Side-chain replacements in a nanobody against a Xanthomarina prophage protein

The target is a prophage protein from Xanthomarina, or possibly one domain of it: MKNLICSLKGHDFKITRRVTDYVNEYQCVQCKKQMSTNENGALTPLTQKQKEINSVLNYIHRKKKRKAAQLTTNY

The starting binder is a nanobody of 126 residues: QVQLQESGGGLVQAGGSLTLSCAVSGLISSIDDMGWFRQAPGKEREFVAAIRWRYGSTYYTDSVKGRFTISRDNAKNTVFLQMNSLKPEDTAVYYCAASKARLGYKNFIPAMFAYWGQGTQVTVSS

The predicted pose of the binder on its target:
Amino acid sequence: MKNLICSLKGHDFKITRRVTDYVNEYQCVQCKKQMSTNENGALTPLTQKQKEINSVLNYIHRKKKRKAAQLTTNY
Amino acid sequence: QVQLQESGGGLVQAGGSLTLSCAVSGLISSIDDMGWFRQAPGKEREFVAAIRWRYGSTYYTDSVKGRFTISRDNAKNTVFLQMNSLKPEDTAVYYCAASKARLGYKNFIPAMFAYWGQGTQVTVSS
């Protein structure tokens, strides 16, 4: 039934993890298919390899956000 | 891989018409949905229209309904955007995009599209 809905209406992807400003993980609420945008902005399956890449991207992203916040509050 | 190349942009007076074309090449069997997006200066890229590649179902953002028509030429692997009754607010760079997933209407957003053309400028003068 869930696969039939996706075939008729298309997938309904929702963000499951915000990795960076441009890289997100998604899951279809109907069939549970998992996807991610990659570093090039392209939508790709959320493989184990992509999860590993995303963890590194997220770590770097959080460090940049902390540094940027310091610069905007500092003089 | 899929390659997309837009053409047909230009300068047109308000109330005028213009047809954009998007030539599609490469691994075409990987495409489920095609779409047009546009980006005006200082704004984010926004959804304009989409077509379900195999079935021909079409979808439009509200501001272009009744004025724009997306279509496909099955023989030439080409997607068109017919733009009628153009307004100055339609001025933007128009991008052709392709998705490897069949998208519900809420998912016609840039992040869901894997392939993009370089864009073509449309300018509507008053």

All structures and binding outcomes described here are computed, and none comes from an assay. Residues are numbered sequentially along each chain, without an antibody numbering scheme.

The site includes a helical stretch of the target (C6 to K9), a loop (G10 to D12) and strand residues F13, K14, Y26, K33, M35, T37 and L43. The starting binder meets it through CDR3, its third complementarity-determining region. Binder R102 and G104 form backbone-to-backbone hydrogen bonds with target H11, while binder L103, N107 and M112 gather around target F13. Each variant is made from the best design so far, initially the starting one, and its replacements are carried forward only if it improves on that design.

The predicted result of N107A is a setback. Binder N107 rests against target D12 and F13 and hydrogen-bonds to the F13 backbone. The variant cannot be placed reliably on the target, plausibly because alanine has no amide to make that bond.

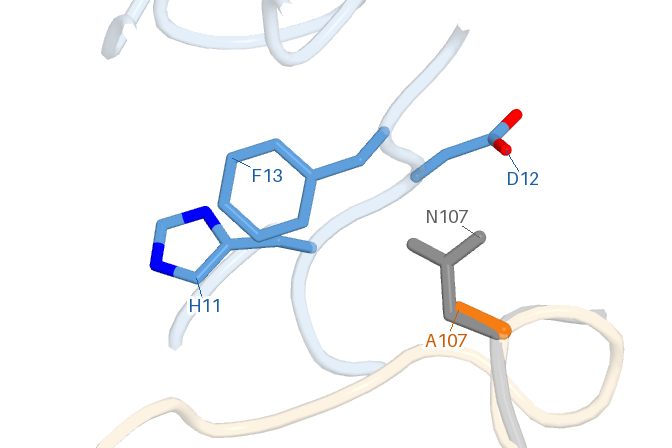
N107A, laid onto the earlier pose near target H11, D12 and F13, with the old side chain gray, the new one orange and target residues blue. Throughout, dashed lines are the polar contacts of just the one model drawn; the text counts only contacts that most of the models share.

Against the best design so far, R102L with N107R and A111K is predicted to give a poorer binder. The replacements remove the side chains that hydrogen-bond to the backbones of target S7 and F13, and put a long, charged lysine where alanine only grazes target Y26, T37, G41 and L43. No dependable pose emerges, and any of the three could be responsible.

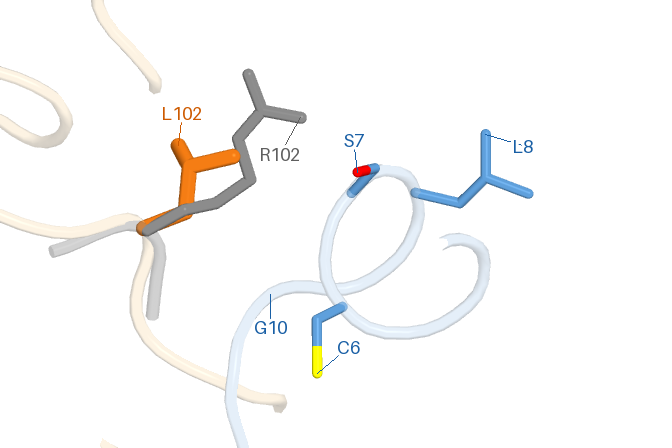
R102L, laid onto the earlier pose, with target C6, S7, L8 and G10.

L103K yields a binder expected to grip the target less firmly. The leucine lies against target F13, whereas the lysine variant has no well-defined binding mode. Trading a hydrophobic contact for a charged group that prefers water is a likely cost.

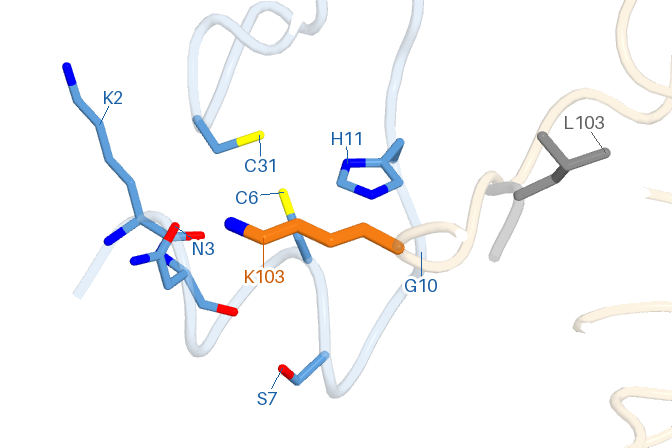
L103K, laid onto the earlier pose, with target residues including C6, S7, G10 and H11.

With A111L, modelled binding deteriorates. The alanine only brushes the target surface around Y26, T37 and L43, which might seem to invite a larger hydrophobic group. Yet the leucine variant finds no reliable pose, suggesting that extra bulk here is hard to accommodate.

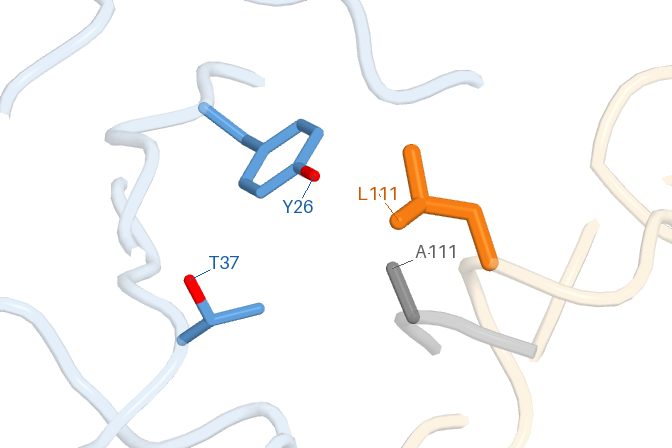
A111L beside target Y26 and T37.

In variant N107H, predicted affinity decreases. Histidine can donate and accept hydrogen bonds, as asparagine does, but its ring is larger and holds its polar atoms differently. The complex becomes uncertain, so the bond to the target F13 backbone may depend on the particular geometry of asparagine.

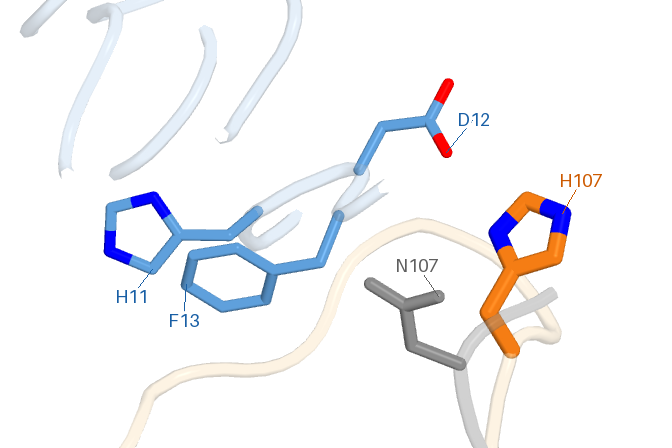
N107H, laid onto the earlier pose, with target H11, D12 and F13.

Bearing L103K, G104S and A114L, the binder is predicted to bind less strongly. The original residues contact target F13, H11 and A42 respectively, and their successors cannot be located with confidence. Since L103K is unfavorable alone, the result says little about the other two replacements.

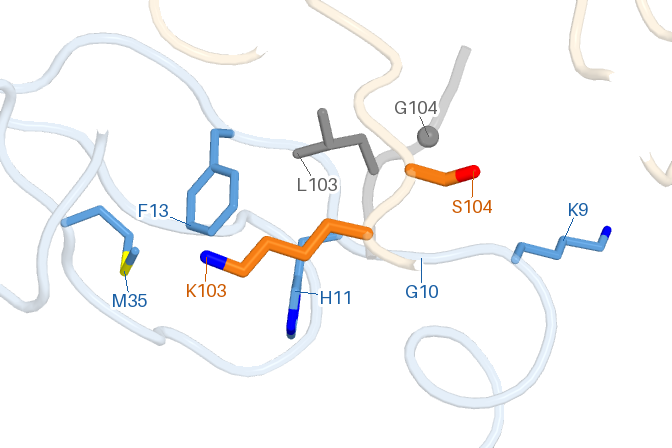
G104S and L103K with target K9, G10, H11, F13 and M35.

The computed effect of A101L is a large improvement. Alanine scarcely reaches target F13, whereas leucine settles against both H11 and F13, probably burying more nonpolar surface. Binder L103 loses its packing with target F13, and binder M112 with target L43, but the gain appears to outweigh these losses. This variant becomes the best design so far.

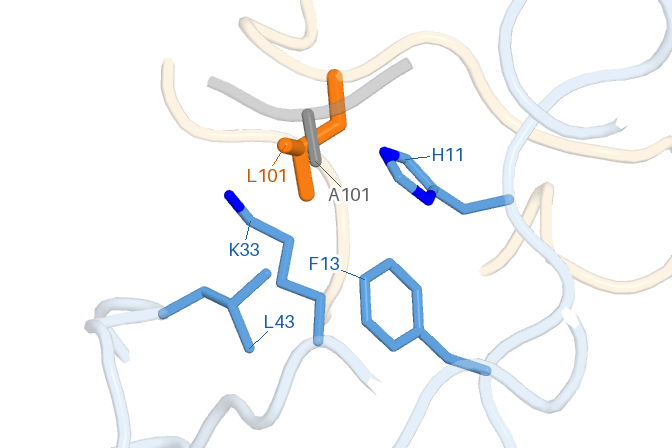
A101L with target H11, F13, K33 and L43.

Against this new best design, L101Y with R102G and G104Y is predicted to make a far poorer binder, with no trustworthy pose. The leucine against target H11 and F13 becomes a larger ring, the arginine that bonds to the target S7 backbone disappears, and a bulky side chain appears where glycine pairs with target H11. Their separate costs cannot be distinguished.

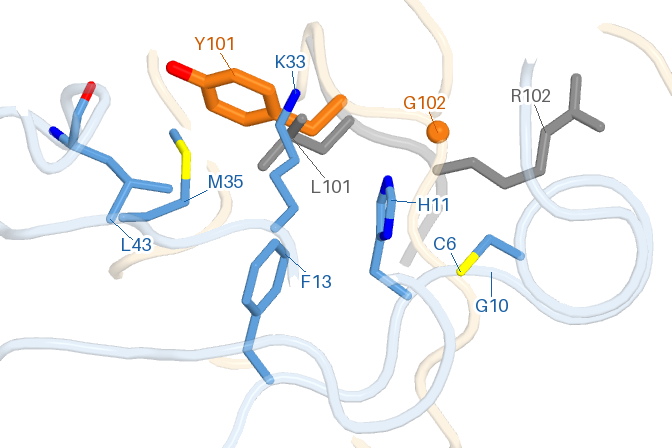
L101Y and R102G, laid onto the earlier pose, with target residues including G10, H11, F13 and M35.

R52Y, G104L and A111H together yield a binder expected to hold the target far less firmly. Binder R52 and A111 make only glancing contacts beforehand, and the variant has no clear placement. Leucine at 104 may obstruct the backbone pairing with target H11, and histidine adds bulk at 111, but neither effect is isolated.

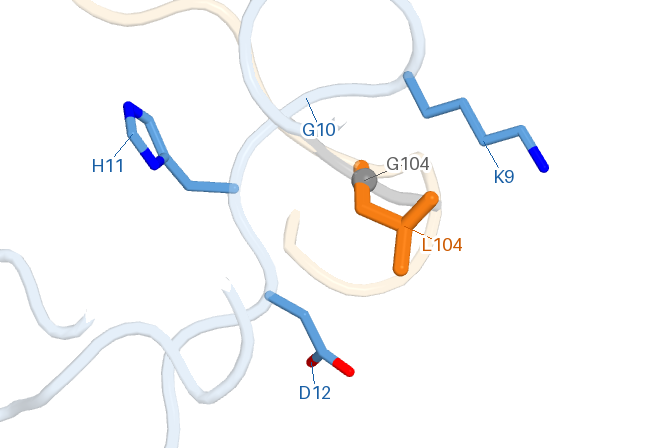
G104L with target K9, G10, H11 and D12.

With R52Y, Y105P and K106R, predicted binding improves. Binder K106 sits near the like charge of target K14, whereas R106 forms a salt bridge with target D12. Binder P105 lightly touches target K9 and may stiffen CDR3, while Y52 makes no persistent contact. Binder R102 also gains a hydrogen bond to the target L8 backbone. The salt bridge is an attractive explanation, but the credit belongs to the set, and all three replacements are carried forward.

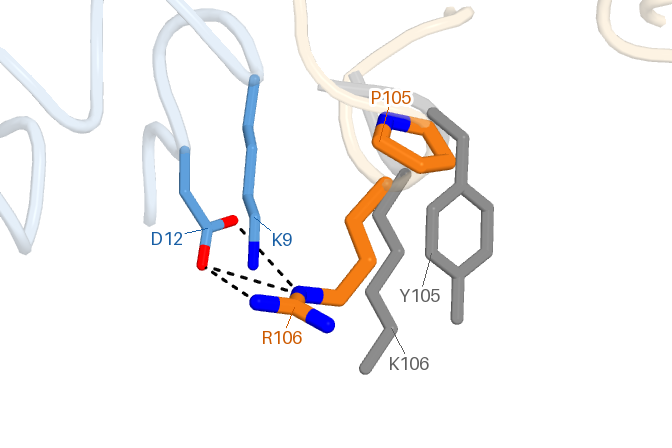
K106R and Y105P with target K9 and D12.

In the variant combining Y52R, L103F and A111D, computed affinity falls sharply. The restored R52 merely grazes target K9, but binder F103 lies against target F13 and L43, and binder D111 hydrogen-bonds to target N24 and Y26. Meanwhile, binder L101 loses its packing with target F13, and R102 its bond to the target L8 backbone. The new contacts seem to come at the expense of more valuable ones.

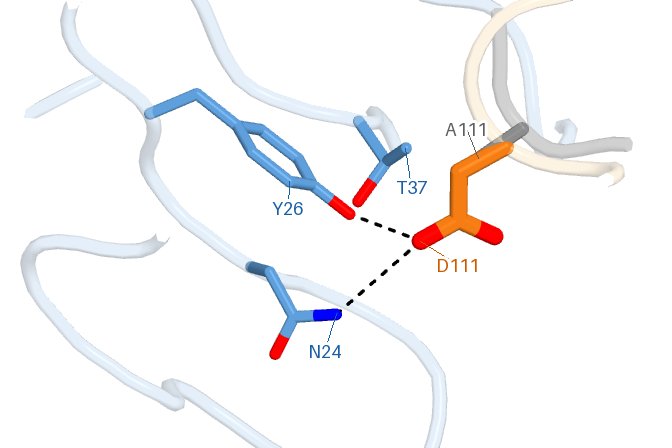
A111D with target N24, Y26 and T37.

Bearing R102Y, G104S and A111K, the binder is expected to bind far less strongly. Binder Y102 lies along target S7 to G10 and retains the bonds to target L8 and H11, but lacks the arginine's bond to the S7 backbone. Binder S104 adds a hydrogen bond to target H11, K111 hardly reaches the target, and L103 regains contact with target F13. The lost bond may matter, but these contacts do not readily explain so large a decline.

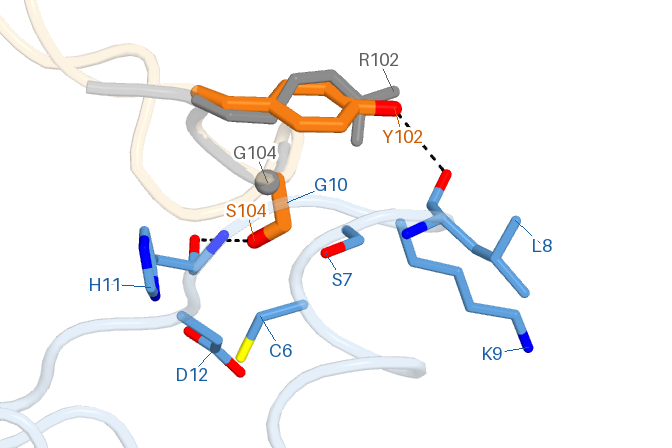
R102Y and G104S with target residues C6 through D12.

The predicted result of R54K, Y55L and A111F is a setback. Binder positions 54 and 55, in CDR2, have no stable contact before or after. Binder F111 covers target Y26, T37 and L43, but M112 loses its packing with target Y26 and R102 its bond to the target S7 backbone. As with aspartate, fuller contact at 111 coincides with losses elsewhere, although the accompanying replacements may contribute.

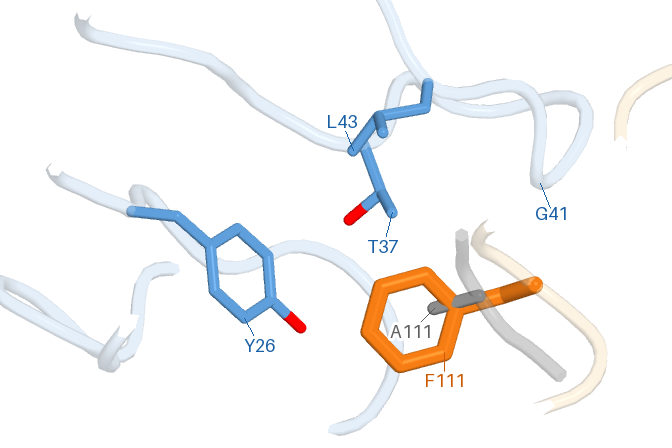
A111F with target Y26, T37, G41 and L43.

Against the best design so far, L101N with L103F and G104F is predicted to leave a much poorer binder. A polar amide replaces the leucine on target F13, and two aromatic rings enter the segment that runs beside target G10 and H11. The pose is unresolved, so lost hydrophobic contact and crowding both remain conjectures.

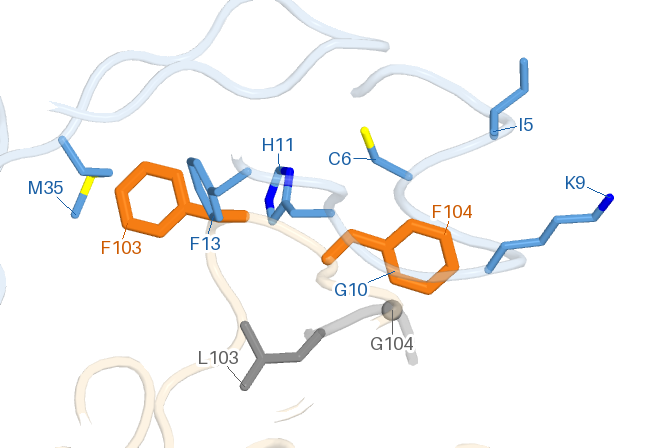
G104F and L103F, laid onto the earlier pose, with target residues including K9, G10, H11 and F13.

G104S alone yields a binder modelled to grip about as firmly as the best design so far. Serine preserves the backbone pairing with target H11, adds a hydrogen bond to that backbone and touches target D12. Binder M112 regains target L43, while R102 loses its bond to target S7, so the changes may roughly cancel. Glycine is retained. The tolerance of serine suggests that R102Y, A111K or both account for the large decline when they accompany it.

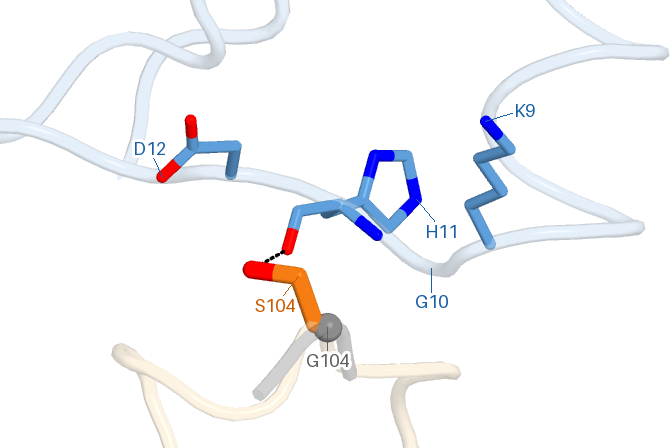
G104S with target K9, G10, H11 and D12.

With Y55F, R102L and N107L, predicted binding deteriorates greatly, and no reliable complex is obtained. Binder Y55 has no steady contact to lose in this design. The two leucines are the likelier causes, since their side chains cannot reproduce the hydrogen bonds from binder R102 to target S7 and L8 or from binder N107 to target F13.

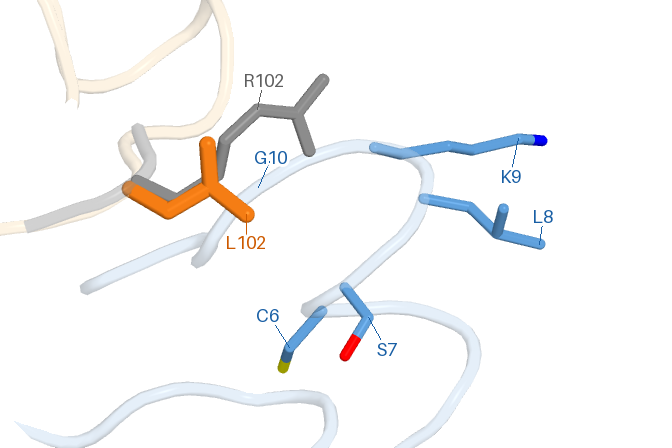
R102L, laid onto the earlier pose, with target residues C6 through G10.

In variant N107E, expected affinity drops steeply and the pose becomes uncertain. Glutamate is longer than asparagine, lacks its hydrogen-bond donor and would bring a negative charge beside target D12. Together with the alanine and histidine results, this suggests that the target F13 backbone is best met by a short, neutral amide.

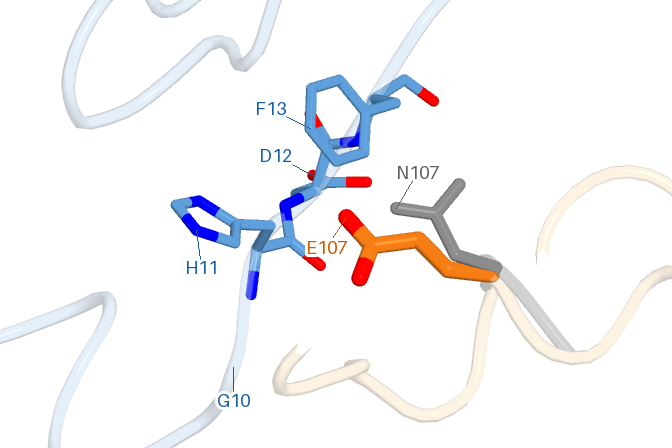
N107E, laid onto the earlier pose, with target G10, H11, D12 and F13.

Bearing D32E, R54S and S99A, the binder is predicted to bind more strongly. None of these binder positions contacts the target steadily, before or after, so direct contacts do not explain the gain. Elsewhere, binder Y52 gains a hydrogen bond to the target K9 backbone, L101 reaches target M35 and M112 recovers target L43, while R102 gives up its bond to target L8. A small adjustment of the binding loops may be responsible, though it cannot be assigned to one replacement. All three are carried forward.

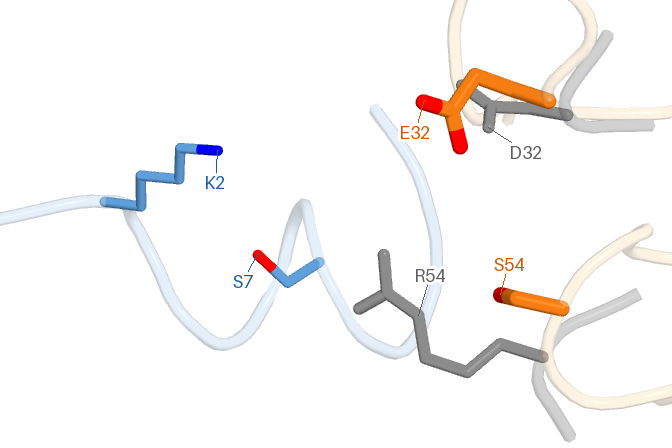
R54S and D32E with target K2 and S7.

The computed effect of L101S, G104W and A111I is a large setback, with no dependable pose. Serine is small and polar where leucine spans target F13 and M35, tryptophan may crowd the backbone pairing with target H11, and isoleucine enlarges position 111. Each concern agrees with earlier variants, but their contributions are not separated here.

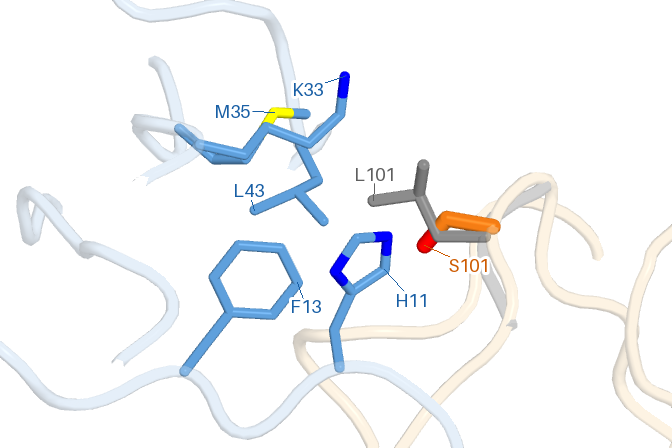
L101S, laid onto the earlier pose, with target H11, F13, K33, M35 and L43.

The best design overall carries D32E, R52Y, R54S, S99A, A101L, Y105P and K106R. Its interface is modelled with confidence, and it is predicted to bind far better than the starting nanobody.

Its sequence is: QVQLQESGGGLVQAGGSLTLSCAVSGLISSIEDMGWFRQAPGKEREFVAAIYWSYGSTYYTDSVKGRFTISRDNAKNTVFLQMNSLKPEDTAVYYCAAAKLRLGPRNFIPAMFAYWGQGTQVTVSS

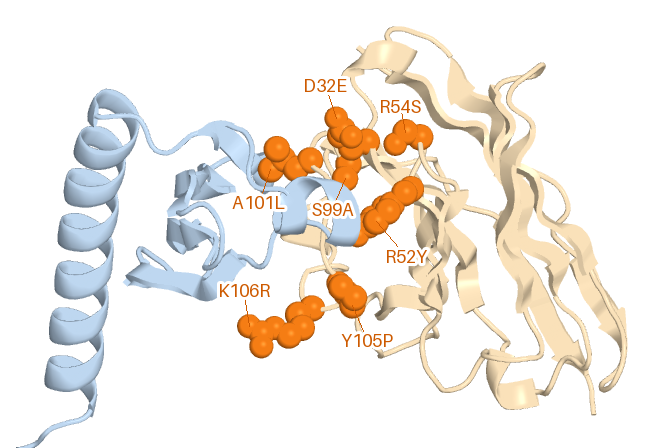
The whole final complex, with the target pale blue, the binder pale orange and side chains that differ from the start shown as orange spheres.

The predictions favor a binder whose CDR3 hydrogen-bonds to the target backbone at S7, H11 and F13 while enclosing the F13 ring in nonpolar side chains. Leucine at binder position 101, against target F13 and M35, is the only replacement that gives a large predicted gain on its own. Binder M112, which is never varied, continues this surface across target F13, Y26 and L43. Among the polar contacts, asparagine at binder position 107 is preferred to every alternative tried. Arginine at 102 appears well suited to the target S7 backbone, although it is only replaced in combinations. Position 104 pairs with the backbone of target H11 and accepts glycine or serine.

Around this core, the favored design places R106 in a salt bridge with target D12, though still near target K14, and uses Y52 and Y55 of CDR2 to meet target K9 and L8 respectively. Support for R106 and Y52, as for binder P105, E32, S54 and A99, comes only from grouped replacements. The predictions argue against lysine at 103 and leucine at 111 and, on the weaker evidence of combinations, against bulky residues at 104, polar residues at 101 and other enlargements of A111. They also disfavor added contacts that come at the cost of the existing packing around target F13 and Y26.